The starting design was a 70-residue helical minibinder set against nuclear receptor 2C2-associated protein. Every structure here is a computed model, and each ranking reflects how good the interface was predicted to be, with no affinity ever measured.

Target sequence: MVTSVLSSVTISRVSSVLNRDVKQFGKQFLFDGREETCWNSDQGSCQWVLMEFPQNVLVSQIHLQFQGGFSCQTCALEGCYKDGELVKIADFYPEDTNTLQKFTFAEQSVSKLRVSFLNSTDFFGRITLYHLDVLG

Starting binder: GISIEEAIRELEEAKKRARRPGVFEIVIQTLKRLKPLPPDDPEAQEYRKNLQRIAEHNPEVSPILRRFLQ

Computed backbone of the complex, before any changes:
Amino acid sequence: MVTSVLSSVTISRVSSVLNRDVKQFGKQFLFDGREETCWNSDQGSCQWVLMEFPQNVLVSQIHLQFQGGFSCQTCALEGCYKDGELVKIADFYPEDTNTLQKFTFAEQSVSKLRVSFLNSTDFFGRITLYHLDVLG
Amino acid sequence: GISIEEAIRELEEAKKRARRPGVFEIVIQTLKRLKPLPPDDPEAQEYRKNLQRIAEHNPEVSPILRRFLQ
Repeated sequence: MVTSVLSSVTISRVSSVLNRDVKQFGKQFLFDGREETCWNSDQGSCQWVLMEFPQNVLVSQIHLQFQGGFSCQTCALEGCYKDGELVKIADFYPEDTNTLQKFTFAEQSVSKLRVSFLNSTDFFGRITLYHLDVLG
Repeated sequence: GISIEEAIRELEEAKKRARRPGVFEIVIQTLKRLKPLPPDDPEAQEYRKNLQRIAEHNPEVSPILRRFLQ
């Protein structure tokens, strides 16, 4: 049985926000549990979400819900133990749909996680993400 | 077809009632970036291709976008 570790996140960052409109599309909407809110990135070739935890947490699953047309060909997951460098944990290959998608990976003990969205399906590199969860 | 101004107006109205307004806002912002470009500008052509892909993947905005893209 895996449970969300998001309640433990102390710091989160995103690569960009559409028109810098954090009030409408900011990072908080990834974690608020509301289906109608989202993070919208701005244009760009490298979009990502970074999460930091006050202590190491065990993680083994990630949930992602994109807007079709604003997803990616590859999700790269990186993490680190305590204050180390981010290292690759896994790559995932989501479908370009609106459905909630779940990906499992080998259990890791991490204090930071970065999810990078590579090769956006939007020509301008935008990502729309309604939901992000990390479980362990 | 409809004009870009009319498409934006219709999308703003539909956004008010949408369960997931995020895609409406992205499309509106894309149209606003397209609006000042000459029709033959290569960047304008890329915005139009992007809007076509959005229409194909996003039923919520597709009816309005298809009328604009006609």

The binder lay with its second and third helices across a surface made mostly of loops. From helix 2, Ile26 rested against the target's Asn40, Phe70 and Thr128, while Gln29, Thr30 and Arg33 made polar contacts around the target's Asn19, Gln43 and Arg126. From helix 3, Glu46, Tyr47 and Ile54 met the target's Phe123, Phe124 and Phe70, respectively. At the edges, binder Arg19 and Arg53 formed salt bridges with target Glu35 and Asp96. This design was the first incumbent, the best so far, on which mutations were made and against which they were judged.

## Round 1: position 25

Glu25→Ile ranked about level with the incumbent and was not kept. Both side chains leaned on the target's Phe25, so offering that ring a hydrophobic partner brought no evident advantage.

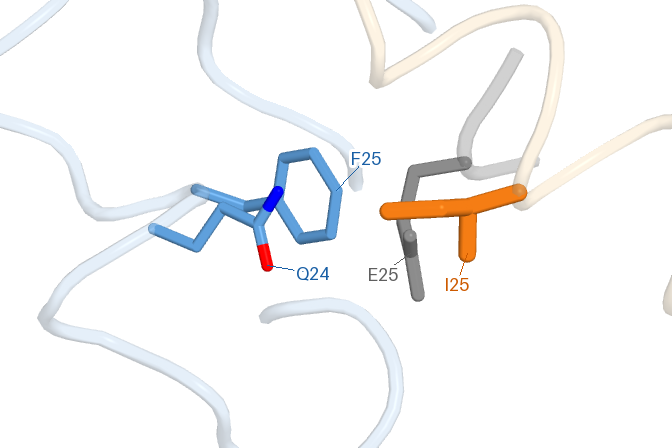
Glu25→Ile beside target Gln24 and Phe25, with the old side chain in gray, the new one in orange and target residues in blue. Only one of the repeated predictions is pictured each time, with dashes for its possible hydrogen bonds; the discussion ignores those that don't recur across predictions.

## Round 2: position 25

Glu25→Gln left the ranking essentially unchanged, and the incumbent stayed. The amide touched target Phe25 as the carboxylate had, suggesting that this contact did not depend on a negative charge.

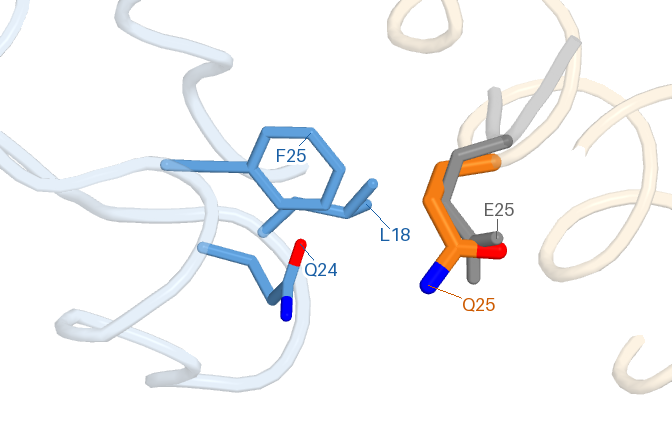
Glu25→Gln with target Leu18, Gln24 and Phe25.

## Round 3: positions 26 and 33

Ile26→Met + Arg33→Glu ranked no better or worse, and neither mutation was kept. Methionine retained the target's Asn40 and Phe70, exchanged Thr128 for Leu18 and Arg126, and hydrogen-bonded to Arg126 through its own backbone. Glu33 had no steady partner, whereas the arginine had bonded to target Asn19, Asp42 and Gln43, albeit close to the like charge of Arg126. A gain and a loss may have cancelled, but the pair could not show that.

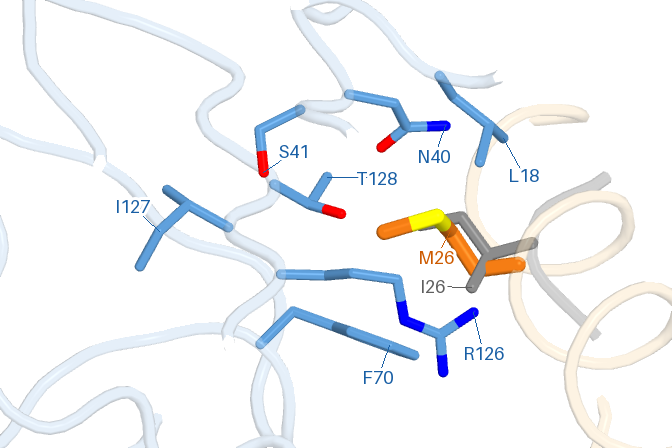
Ile26→Met among target Leu18, Asn40, Phe70 and Arg126.

## Round 4: position 47

With Tyr47→Ile the design ranked far better and became the incumbent. Tyrosine had touched only the target's Phe124, while isoleucine met both Phe123 and Phe124. Binder Arg33 also settled against Phe124, and binder Asn50 against Phe123, although Arg33 lost its links to target Asn19 and Asp42. A compact aliphatic side chain probably let the two rings nestle against the binder more closely than a bulky phenol had.

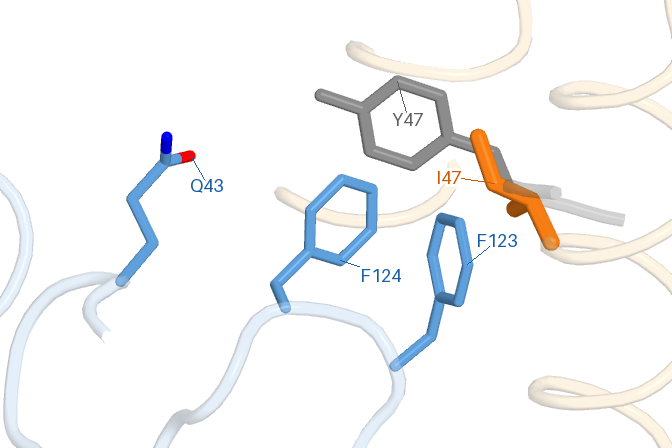
Tyr47→Ile next to target Gln43, Phe123 and Phe124.

## Round 5: position 50

Asn50→His ranked worse and was set aside. Like asparagine, histidine hydrogen-bonded to target Asp122, but it left Phe123 to lie against Phe70 and bond to the backbone of Gly69. Meanwhile binder Ile47 lost target Phe123, binder His57 stopped leaning on target Asp96, and the backbone bond from binder Gly22 to target Asn40 disappeared. The larger ring may have gained its contacts at the expense of the surrounding fit.

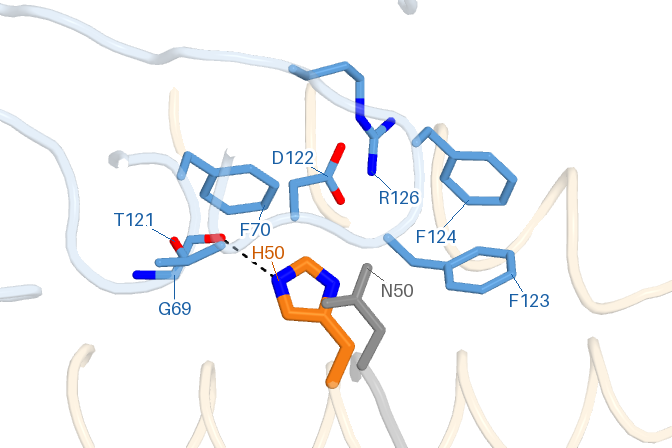
Asn50→His with target Gly69, Phe70, Asp122 and Phe123.

## Round 6: position 46

Glu46→His ranked far worse, so glutamate stayed. Either residue touched target Phe123, but the mutant lacked the hydrogen bond from binder Asn50 to target Asp122. An imidazole here may have disturbed the seating of that loop, though the contacts hardly account for so large a drop.

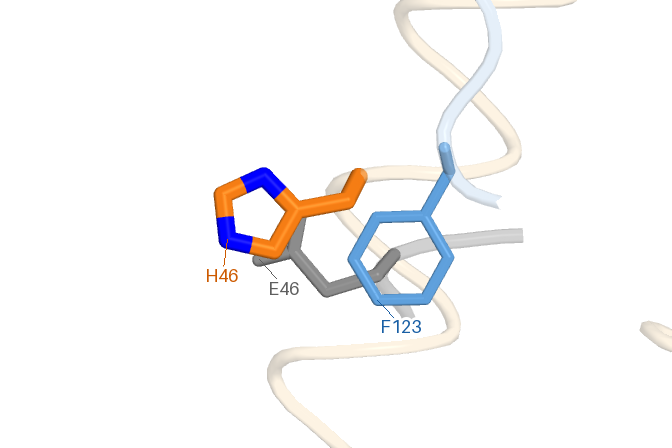
Glu46→His against target Phe123.

## Round 7: positions 21 and 29

The pair Pro21→Leu + Gln29→Asn ranked worse and was dropped. Proline had only grazed target Glu36, and leucine merely brushed Gln24 and Phe25. Gln29 had lain against target Leu18 and bonded to Asn19, but the shorter asparagine bonded to Arg126 instead. The binder's Arg19 salt bridge to target Glu35 and its Asn50 bond to Asp122 also went. Either mutation could have been responsible.

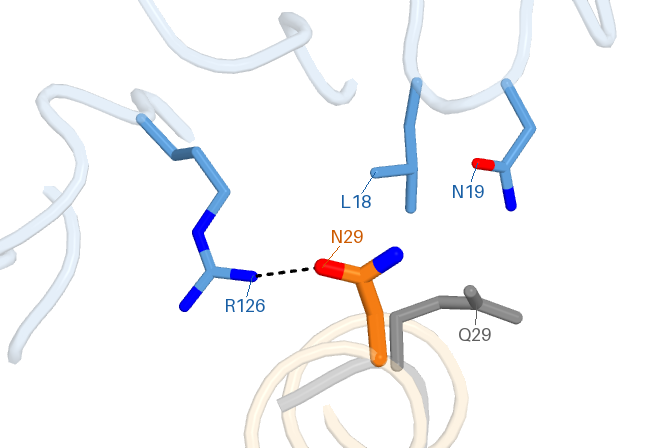
Gln29→Asn near target Leu18, Asn19 and Arg126.

## Round 8: position 47

Ile47→Met produced a far worse ranking, and isoleucine was retained. Methionine held target Phe124 but lost Phe123, recalling the original tyrosine. Hydrophobicity alone was apparently insufficient, and a long, flexible chain seemed a poor substitute for bulk close to the helix.

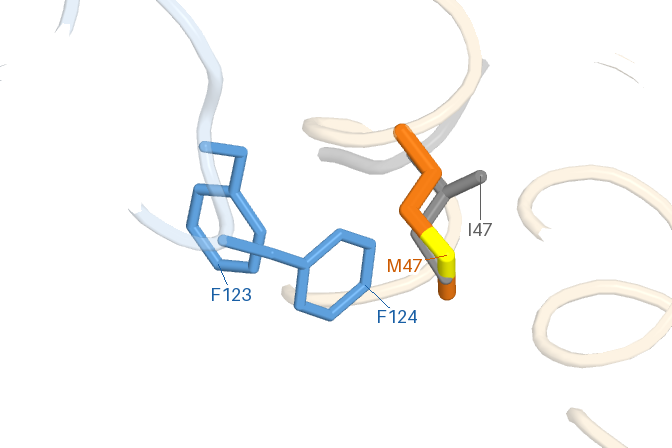
Ile47→Met beside target Phe123 and Phe124.

## Round 9: positions 29 and 30

Gln29→Asp + Thr30→Gln ranked far worse and went no further. Aspartate kept the bond to target Asn19 and added a salt bridge with Arg126, but gave up Leu18. Gln30 lay against target Phe124, abandoning the threonine's hydrogen bond to Arg126. Binder Ile26 also lost target Arg126, and binder Arg33 left Phe124 while regaining Asp42. The new salt bridges evidently did not compensate, though the blame cannot be divided between the mutations.

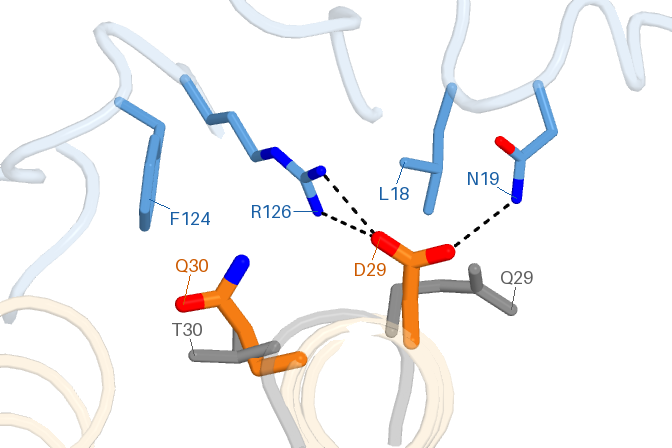
Gln29→Asp + Thr30→Gln with target Leu18, Asn19, Phe124 and Arg126.

## Round 10: position 50

Asn50→Val was rejected, ranking far worse than the incumbent. Valine still touched target Phe123 but could not hydrogen-bond to Asp122, and binder Ile47 lost its hold on Phe123. Histidine had preserved the Asp122 bond and suffered less, which suggests that this position needs a polar group despite its aromatic surroundings.

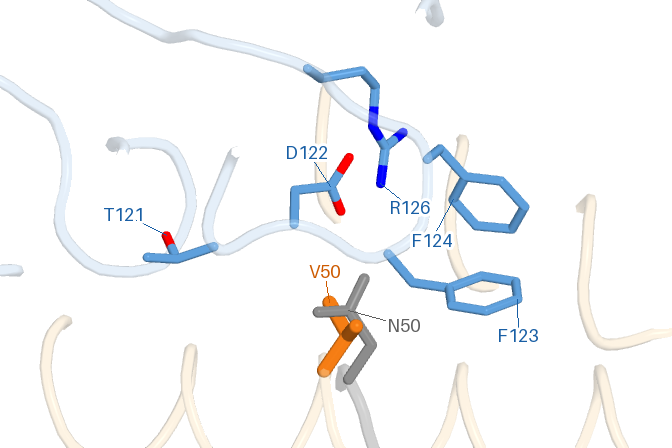
Asn50→Val alongside target Asp122, Phe123 and Phe124.

## Round 11: position 29

Gln29→Phe ranked worse, leaving the incumbent in place. The ring lay against target Leu18 and Asn19 but could not replace the hydrogen bond to Asn19, and binder Gly22 lost its backbone bond to target Asn40. Glutamine probably suited the spot by combining a nonpolar stem with a polar tip.

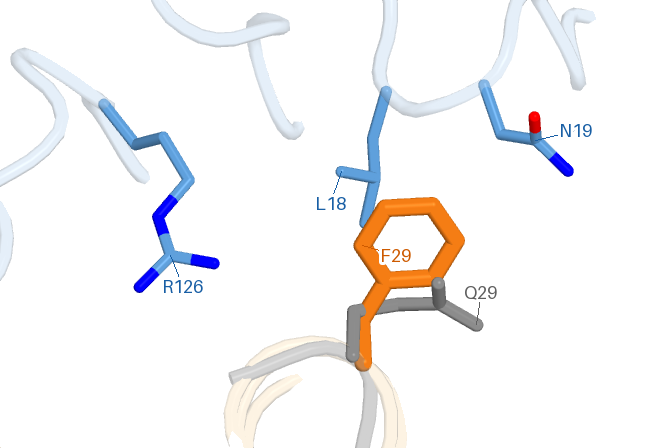
Gln29→Phe facing target Leu18, Asn19 and Arg126.

## Round 12: positions 50 and 57

Together, Asn50→His + His57→Leu ranked better, and both were carried forward. His50 again left target Phe123 for Phe70, bonding to Asp122 and the Gly69 backbone. Leu57 stayed against target Gly68, shed the histidine's contacts with Asp96, and made a backbone hydrogen bond to Asn98. This time none of the surrounding losses of round 5 appeared. Since His50 alone had ranked worse on the same incumbent, Leu57 turned the result, perhaps by letting helix 3 accommodate the new ring. Leu57 was never tried without His50.

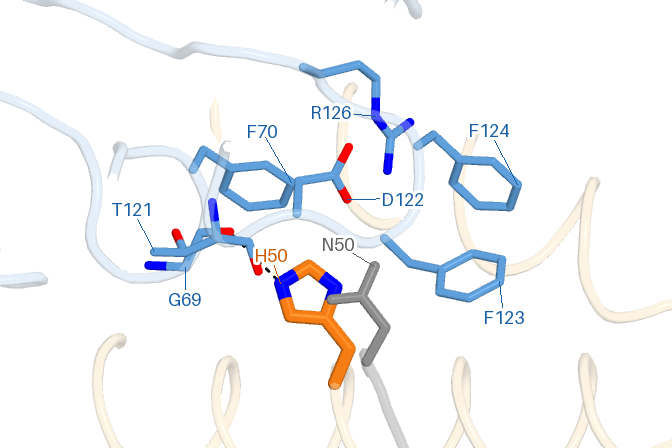
Asn50→His with target Gly69, Phe70, Thr121 and Asp122.

## Round 13: position 26

Ile26→Phe ranked far worse and was discarded. Phenylalanine kept the isoleucine's partners, target Asn40, Phe70 and Arg126, added Leu18, Ile127 and Thr128, and made a backbone bond to Arg126. The contacts alone do not explain the fall, though a rigid ring may have crowded this recess.

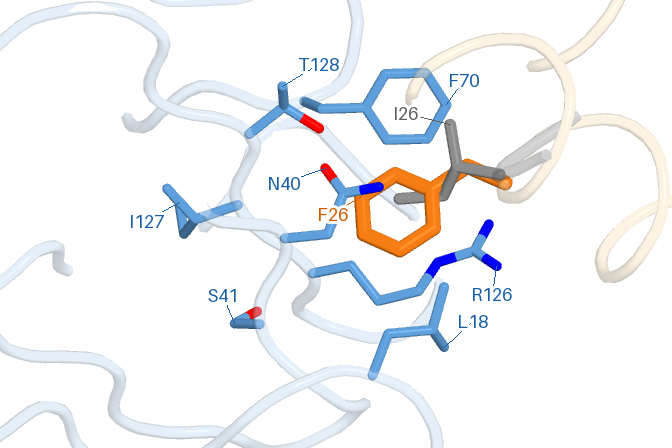
Ile26→Phe amid target Leu18, Asn40, Phe70, Arg126, Ile127 and Thr128.

## Round 14: position 47

Ile47→Val made no real difference to the ranking, so isoleucine remained. Valine touched target Phe123 and Phe124, while isoleucine in this incumbent touched only Phe124. Reaching both rings was therefore not the whole story. What these two residues share, and tyrosine and methionine lack, is a compact, β-branched shape.

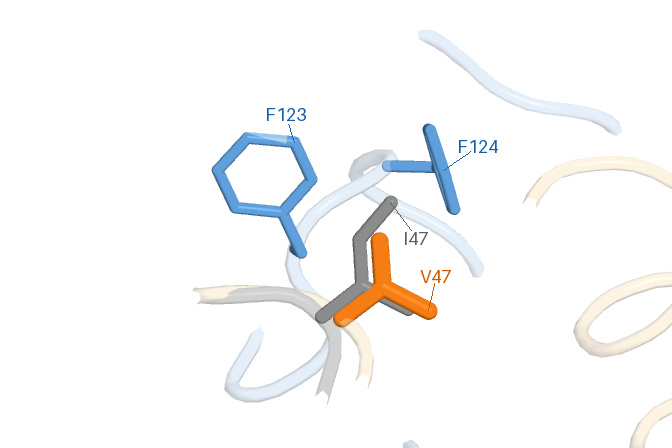
Ile47→Val between target Phe123 and Phe124.

## Round 15: position 46

Glu46→Ala ranked on a par with the incumbent and was not adopted. A methyl group sufficed to keep the contact with target Phe123. The carboxylate thus seemed dispensable, and the earlier trouble with histidine more likely came from adding a ring than from removing a charge.

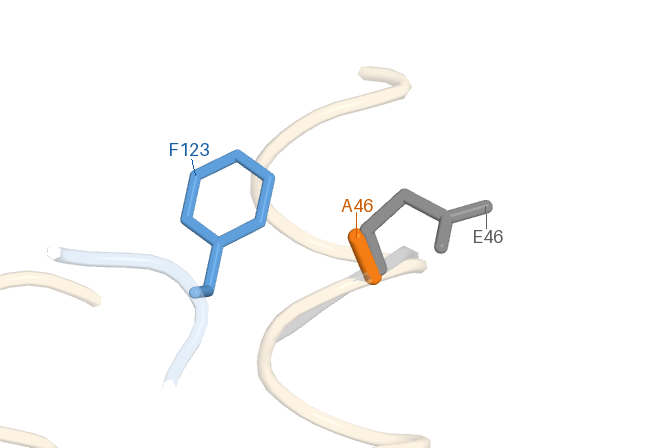
Glu46→Ala next to target Phe123.

## Round 16: position 26

Ile26→Met ranked better and became the new incumbent. Methionine kept target Asn40, Phe70 and Arg126, extended to Leu18 and added a backbone bond to Arg126, while binder Glu25 also reached Leu18. Phenylalanine had made those same gains, so the difference probably lay in methionine's ability to bend into the available space. This hints that Glu33 masked a benefit in round 3, although the background was different then.

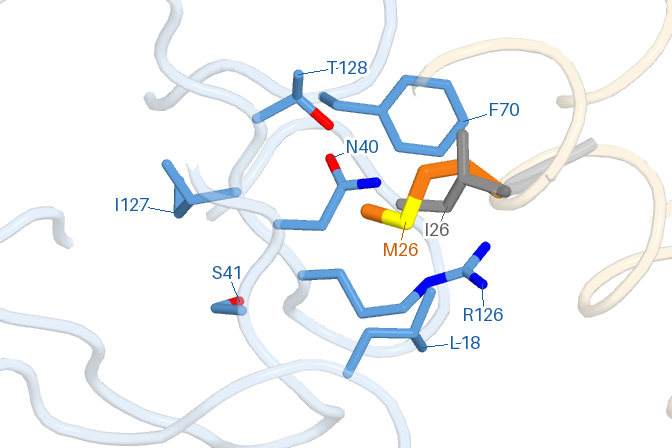
Ile26→Met surrounded by target Leu18, Asn40, Phe70 and Arg126.

## Round 17: positions 20 and 25

Arg20→Lys + Glu25→Arg ranked far worse, and the incumbent stood. Lysine still lay along target Glu36 and Tyr130 and touched Glu35, but lacked the arginine's hydrogen bond to the Glu35 backbone. Arg25 kept target Phe25 and lost Leu18. Binder Met26 also lost Leu18, and the backbone bonds from binder Gly22 and Met26 to target Asn40 and Arg126 disappeared. The start of helix 2 seemed to have loosened, through either mutation or both.

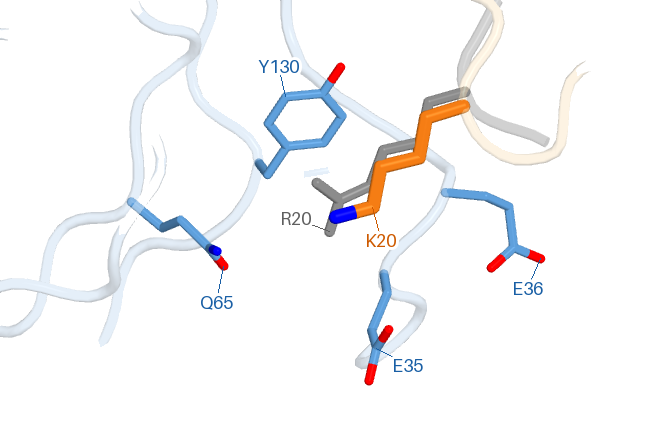
Arg20→Lys with target Glu35, Glu36, Gln65 and Tyr130.

## The final design

The best design carried Ile26→Met + Tyr47→Ile + Asn50→His + His57→Leu. It ranked far better than the start, and its interface was predicted with confidence.

Final binder: GISIEEAIRELEEAKKRARRPGVFEMVIQTLKRLKPLPPDDPEAQEIRKHLQRIAELNPEVSPILRRFLQ

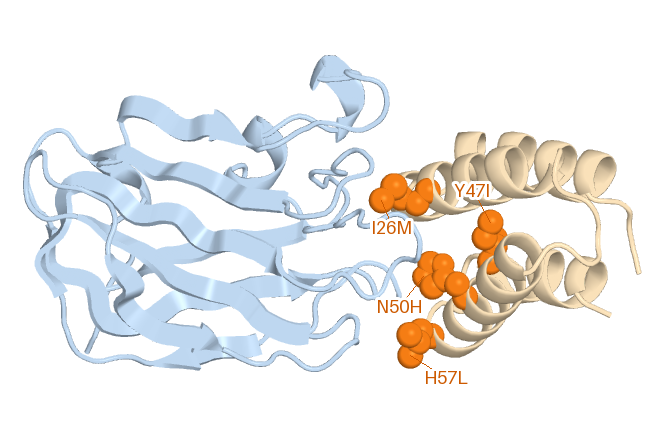
The whole final complex, with the target in pale blue, the binder in pale orange and the side chains that differ from the start as orange spheres.

## What this target wants

The predictions favor hydrophobic side chains of particular shapes at two binder positions. Position 47, facing target Phe123 and Phe124, did best with β-branched isoleucine or valine and poorly with tyrosine or methionine. Position 26, among target Leu18, Asn40, Phe70 and Arg126, preferred flexible methionine, accepted isoleucine and rejected phenylalanine. Binder position 50 favored a side chain able to hydrogen-bond to the target loop around Asp122, either asparagine or, when accompanied by Leu57, histidine.

Around these, the models support keeping binder Gln29 beside target Leu18 and, on evidence from paired mutations only, Thr30 at target Arg126 and Arg20 at target Glu35. The binder's Arg19, Arg53, Ile54 and Asn58 contacts persisted but were never tested. Binder position 25 tolerated isoleucine or glutamine, and position 46 tolerated alanine. The predictions argue against rings at binder positions 26, 29, 46 and 47, against valine at 50, and against assuming that extra contacts mean a better fit.